Nanobody variants against a cyanobacterial YcfA family protein

A tyrosine on a glutamate-rich helix is the landmark of this site on a YcfA family protein from Cyanophyceae, and the binder is a nanobody modelled against that helix. Every structure and outcome here comes from prediction, and none has been measured.

Target sequence: MGKLSKLVKYLLSRPPEARFEEISYVLEAFGYQETRVRGSHHAFENEQGEVIIIPKKGGKKVKRTYIEETIRLLDLENWQDEN

Starting nanobody: EVQLVESGGGVVQPGGSLRLSCAASGFTISNYVMYWYRQAAGIERELIATIVVVGKTRYVDSVKGRFTISRDNSENTMYLQMNSLRAEDTGLYYCARSDFGISGNKYWGQGTLVTVSS

Predicted structure:
């Protein structure tokens, strides 16, 4: 199981929080890039202009609400690892 | 140690083809977003192609339809297939890896020279 598959499985367990680096990696793996930061709010945008805002709690963590939004945005429940 | 080594550059006539290679060591290439850049004399490096972890690819308009980025995970190597080459494609070609987030670093290869001459 590759790094992305392990992280997707972890996020699908809907933990209370995850590390910001874990969310960022998954978003970038699906073609999002961090384009703006305002305070604790990190905006990620894909080539189609779709945006997700990820608030960074305590400079390190992302709360479950935003883990769930990432799951929905990327349709992770239906994603199959083809790599 | 992260290392990227480009190869496959050379001299080719307009309309010709080349395949560039980017051999990676110190990391698993399929776990990272990977890039090809090029630099013509007197110009800043230009991003020309991207392959993200899930395998989606992106190209700048000037190479779209002519260049194809790909990777071979078993060889830990990324490729750039360049077809229908033009004089304006002449330049030094670099592969790069980026880390995630705002503070992501780029790791660069040494570059491989492509010359398209009539």
């Amino acid at each position: 199981m590759g790094k992305l598959s392990k992280l997707v499985k972890y996020l699908l367990s809907r933990p209370p929080e995850a590390r910001f680096e874990e969310i960022s990696y998954v978003l970038e793996a699906f073609g999002y890039q961090e384009t703006r930061v305002r305070g604790s709010h990190h905006a990620f945008e894909n080539e189609q202009g779709e945006v997700i805002i990820i608030p960074k709690k305590g400079g390190k963590k992302v709360k479950r609400t935003y883990i769930e939004e990432t799951i929905r945005l990327l349709d992770l429940e239906n994603w199959q690892d083809e790599n | 140690e992260v290392q990227l080594v480009e190869s496959g550059g050379g001299v080719v006539q307009p309309g010709g083809s080349l395949r560039l290679s980017c051999a990676a060591s110190g990391f698993t290439i399929s776990n990272y977003v990977m890039y090809w850049y090029r630099q013509a004399a007197g110009i800043e490096r230009e991003l020309i192609a991207t392959i993200v972890v899930v395998g989606k690819t992106r190209y700048v308009d000037s190479v779209k339809g002519r260049f194809t980025i790909s990777r071979d995970n078993s060889e830990n190597t990324m490729y750039l297939q360049m077809n229908s080459l033009r004089a304006e494609d002449t330049g030094l070609y670099y592969c790069a890896r980026s880390d995630f987030g705002i503070s992501g670093n780029k790791y660069w290869g040494q570059g491989t020279l492509v010359t398209v001459s009539s």

Numbering is sequential along each chain and follows no antibody scheme. At the start, CDR1 meets that tyrosine, target Y25, CDR2 covers the end of the helix around target A29, and CDR3 lies by target E21 and E28. Each step makes substitutions in the parent, the best design so far, and is compared with it.

The first step is G101Y, in CDR3, where the glycine backbone hydrogen-bonds to target E28. The calculation strongly disfavors it. No reliable pose emerges, perhaps because a ring cannot fit where the main chain runs so close to the helix.

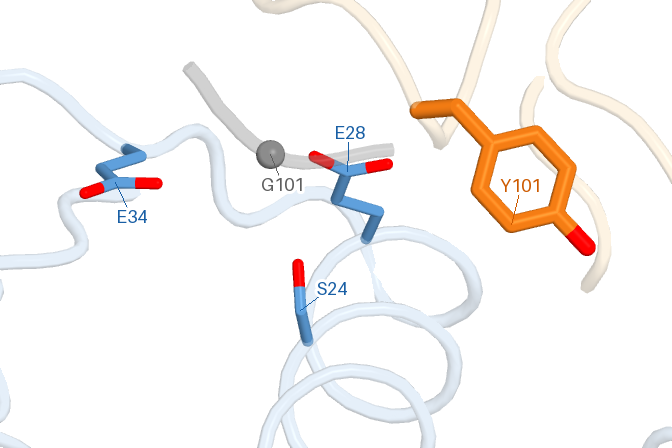
G101Y laid onto the parent's pose, with the old residue gray, the new one orange, and target S24, E28 and E34 blue. Only one of the repeated predictions is pictured each time, with dashes for its possible hydrogen bonds; the text follows the consensus of the predictions, so the two can differ.

R58K changes a CDR2 arginine that forms a salt bridge with target E47 and a hydrogen bond to the backbone of target G31. It is predicted to bind far worse, and its placement becomes uncertain. Lysine keeps the charge, so arginine's reach and multiple hydrogen-bond donors probably matter.

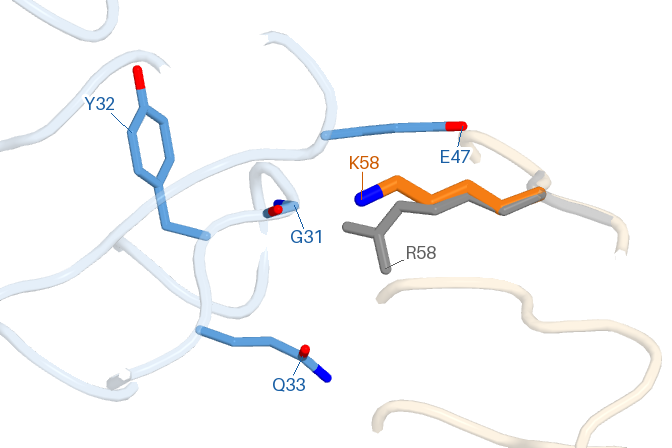
R58K laid onto the parent's pose, near target G31, Q33 and E47.

V54S/F100Y alters two loops. In CDR2, V54 rests against target A29 and F30 and shares a main-chain hydrogen bond with A29, while in CDR3, F100 touches target E21. The predicted effect is strongly negative, with no dependable pose. Each substitution adds a hydroxyl that could be costly to bury, but their effects cannot be separated.

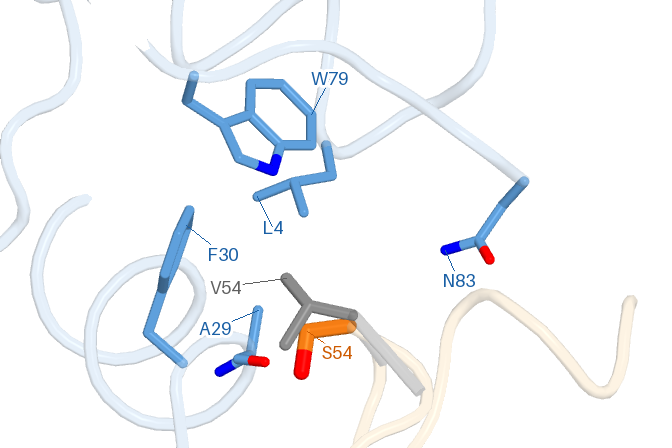
V54S laid onto the parent's pose, among target L4, A29, F30 and W79.

V53Q/V54W replaces the same valine and its neighbor V53, which contacts target L4 and A29. The pair is computed to be highly unfavorable, and the complex is poorly defined. A polar amide and a bulky indole may each be a poor match for this compact nonpolar patch.

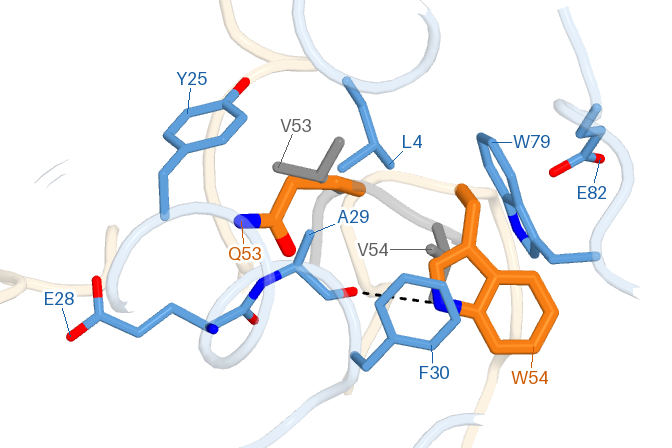
V53Q/V54W with target L4, Y25, A29, F30 and W79.

G101E returns to the glycine whose backbone bonds to target E28. This variant is predicted to bind worse. The glutamate finds no lasting partner, and the acidic helix may repel it. Since tyrosine also loses here, lack of room for a side chain is a plausible common cause.

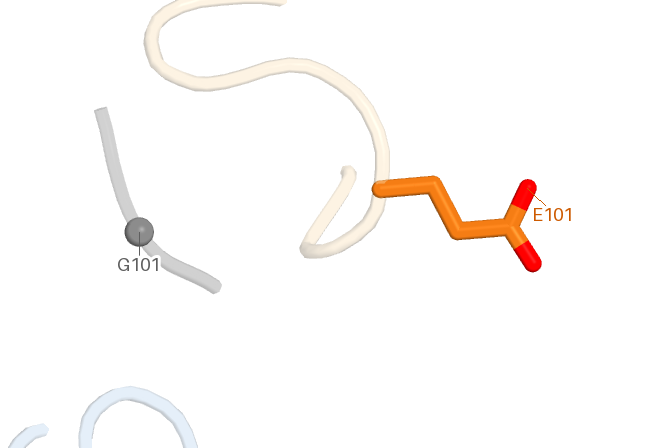
G101E with the parent laid onto the new pose and no target residue near enough to draw.

V54R/I102L changes the valine beside target A29 and F30 along with a CDR3 isoleucine that has no stable contact. It is predicted to be strongly deleterious, and the nanobody has no convincing placement. A long, charged side chain on the nonpolar patch is the likelier culprit, though I102L may contribute.

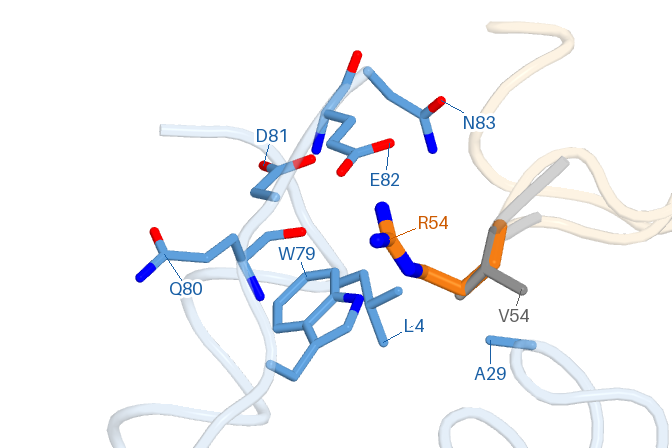
V54R laid onto the parent's pose, near target L4, A29 and W79.

N31D changes a CDR1 asparagine that makes a backbone hydrogen bond to target Y25. The calculation favors it, and it becomes the parent. The aspartate keeps that bond, and binder F100 gains contact with target E28. The new negative charge probably suits nearby target K3, although no salt bridge appears.

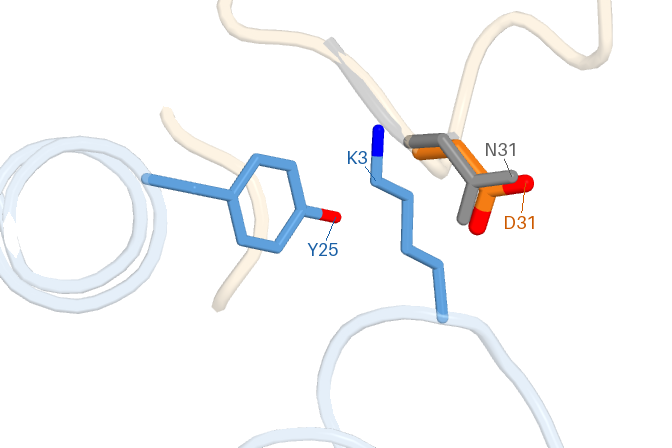
N31D beside target K3 and Y25.

In V54T/I102V, the original valine now touches target W79 as well as A29 and F30, while I102 still has no regular partner. The predicted effect is strongly negative, leaving no trustworthy pose. Threonine has nearly valine's shape, which hints that polarity is unwelcome here, but the second substitution prevents a firm assignment.

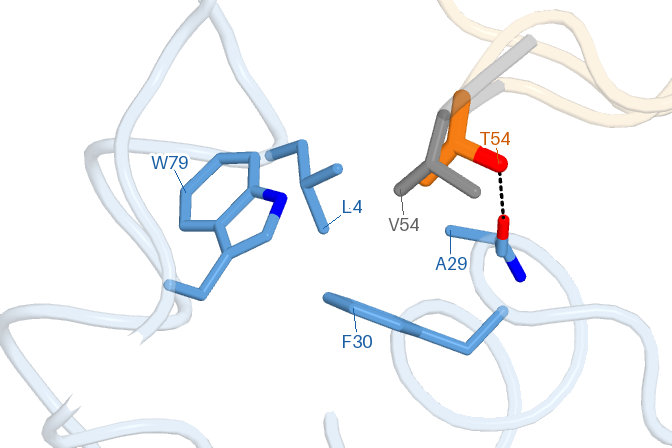
V54T among target L4, A29, F30 and W79.

F100Q replaces the CDR3 ring, which in this parent lies against target Y25 and E28. It is computed to be favorable and is carried forward. The glutamine stays against Y25 and hydrogen-bonds to target K3, while binder G101 loses a backbone bond it had been making to target S24. The new polar link presumably outweighs that loss.

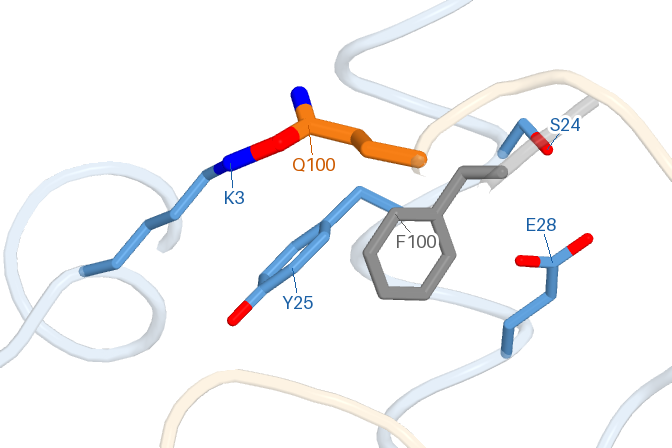
F100Q with target K3, S24, Y25 and E28.

N105P falls farther along CDR3, at a residue with no persistent target contact. It is predicted to be neutral, so the parent keeps N105. The proline also stays off the target, but the loop's contacts shift: binder G101 regains its bond to target S24, binder S103 bonds to target E28, and binder Q100 leaves target Y25. These gains and losses may roughly cancel.

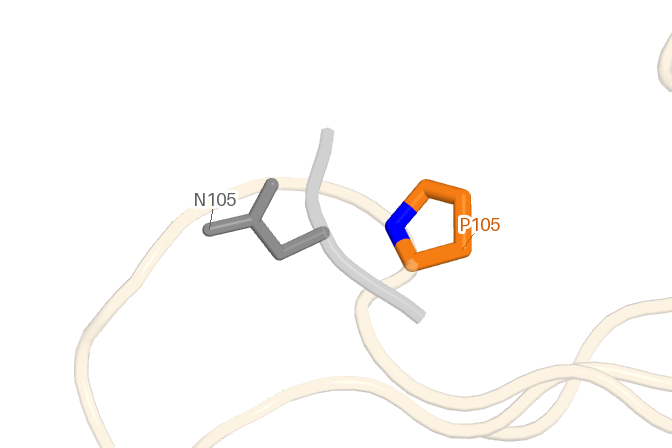
N105P, with no target residue close enough to be drawn.

V54L changes only the valine that sits against target A29, F30 and W79. It is strongly disfavored by the calculation, and no clear binding mode remains. Leucine is also nonpolar, but it is longer and branches farther out, so this patch seems to select for size and shape.

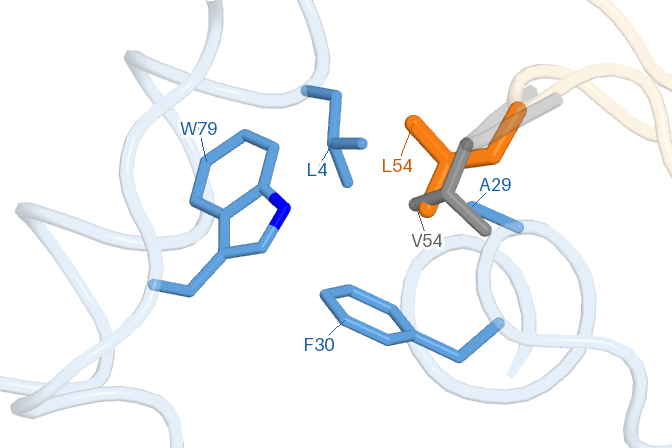
V54L among target L4, A29, F30 and W79.

V52I adds one carbon to a CDR2 valine that touches target A29 and G31. The variant is predicted to bind far worse. The isoleucine keeps target G31 but trades A29 for F30, suggesting that even a little extra bulk changes how CDR2 sits on the end of the helix.

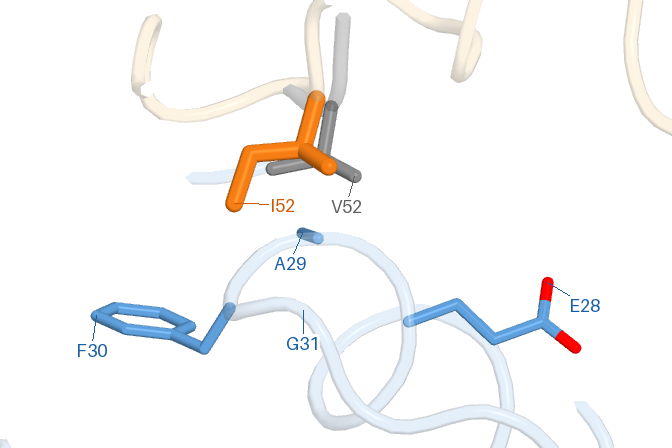
V52I against target E28, A29, F30 and G31.

S30G/D31G removes two CDR1 side chains. S30 has no steady partner, whereas D31 lies against target K3 and makes the backbone bond to target Y25. The pair is computed to be very unfavorable, with the pose left unresolved. Loss of the aspartate, the flexibility of added glycines, or both could be responsible.

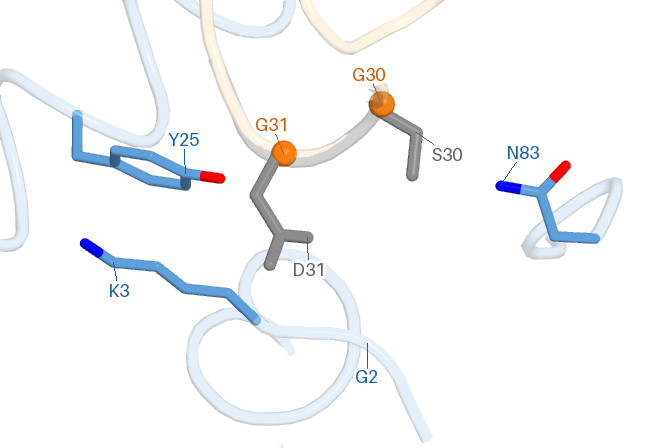
S30G/D31G laid onto the parent's pose, near target G2, K3 and Y25.

D31V/R58L makes two charged residues nonpolar: the aspartate by target K3 and Y25, and the arginine bonded to target G31 and E47. The predicted effect is strongly negative, and no credible complex forms. Charge complementarity is probably lost on both flanks of the site, though neither substitution can be singled out.

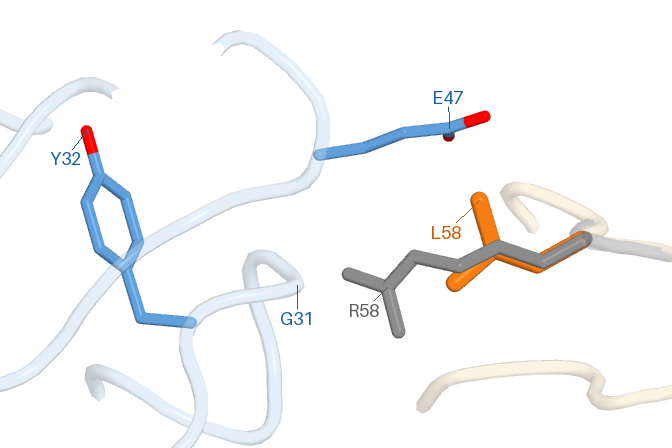
R58L laid onto the parent's pose, near target G31, Y32 and E47.

D31S changes just the aspartate next to target K3 and Y25. It is predicted to be highly deleterious, with no settled pose. Serine could in principle keep a backbone bond, so the side chain itself appears important. Aspartate may beat serine through reach and charge, and asparagine through charge alone.

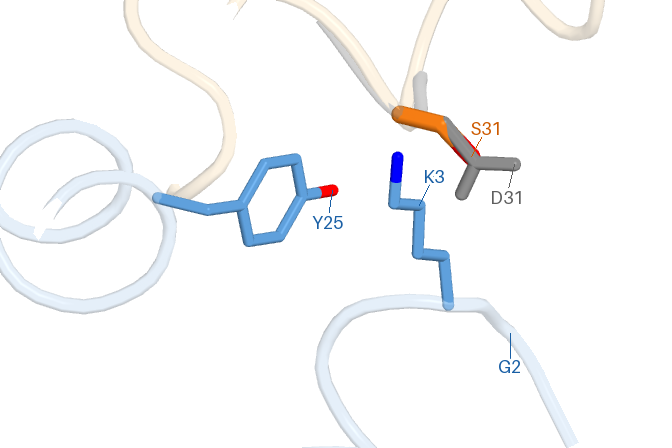
D31S laid onto the parent's pose, beside target G2, K3 and Y25.

Q100F/N105P replaces the glutamine that bonds to target K3 and touches Y25, together with the asparagine that stays off the target. The combination is predicted to be beneficial and becomes the parent. The ring now nestles among target K3, L7, E21, E22 and Y25. Binder G101 bonds to target S24, and binder S103 bonds to target E28 through both backbone and side chain, while binder R58 no longer rests on target G31.

The two positions appear coupled. With N105, phenylalanine ranks below glutamine, and with Q100, proline makes no clear difference. P105 still has no target contact, so it probably acts by restricting CDR3 to a shape that seats the ring well.

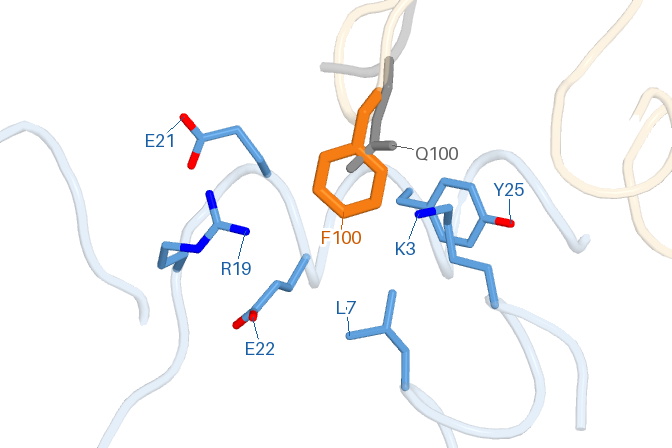
Q100F among target K3, L7, R19, E21, E22 and Y25.

F100R swaps that ring, surrounded by target K3, L7, E21, E22 and Y25, for a cation. The calculation strongly disfavors it. The arginine keeps only K3 and Y25, placing its charge near the lysine's, and binder D31 loses a hydrogen bond to the K3 backbone. Repulsion and lost packing probably outweigh any attraction to the glutamates.

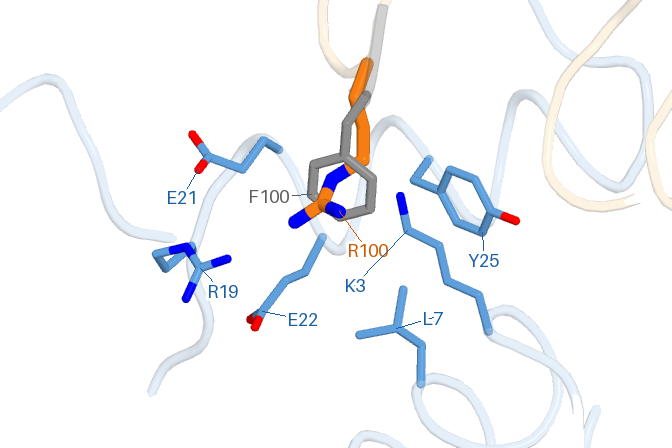
F100R among target K3, L7, R19, E21, E22 and Y25.

The best design overall is the one produced by Q100F/N105P. Because position 100 is back to phenylalanine, it differs from the start only by N31D/N105P, yet it is predicted to bind far better, with a confidently modelled interface.

Final nanobody: EVQLVESGGGVVQPGGSLRLSCAASGFTISDYVMYWYRQAAGIERELIATIVVVGKTRYVDSVKGRFTISRDNSENTMYLQMNSLRAEDTGLYYCARSDFGISGPKYWGQGTLVTVSS

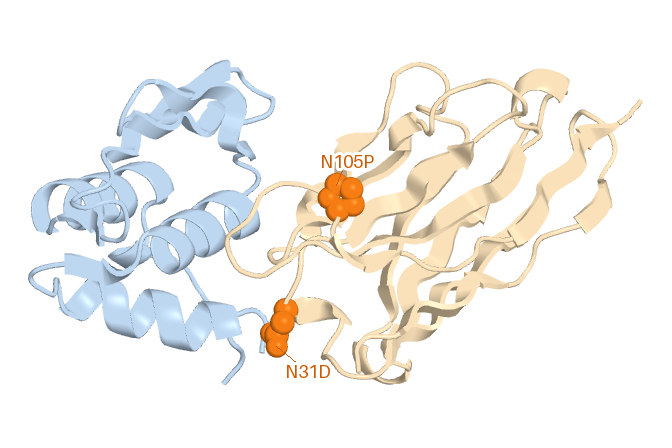
The whole final complex, with the target pale blue, the nanobody pale orange, and the N31D and N105P side chains as orange spheres.

Against this target, the predictions favor an aspartate at binder position 31, beside target K3 and Y25, and a phenylalanine at 100, lodged among those residues and target L7, E21 and E22. The ring does best together with a proline at 105, while glycine at 101 and serine at 103 let CDR3 hydrogen-bond to target S24, E28 and E34. Binder V33, never varied, also rests on E28. In CDR2, the predictions favor compact valines at 52, 53 and 54 around target A29, although 53 is never changed alone. Arginine is preferred at 58, even though in the final model it lies against target Q33 and E47 without the earlier salt bridge.

The calculations argue against extra bulk at binder positions 52 and 54, large side chains at 101, serine at 31, lysine at 58 and a positive charge at 100. Polar residues at 54 also look unfavorable, though that evidence comes only from paired substitutions.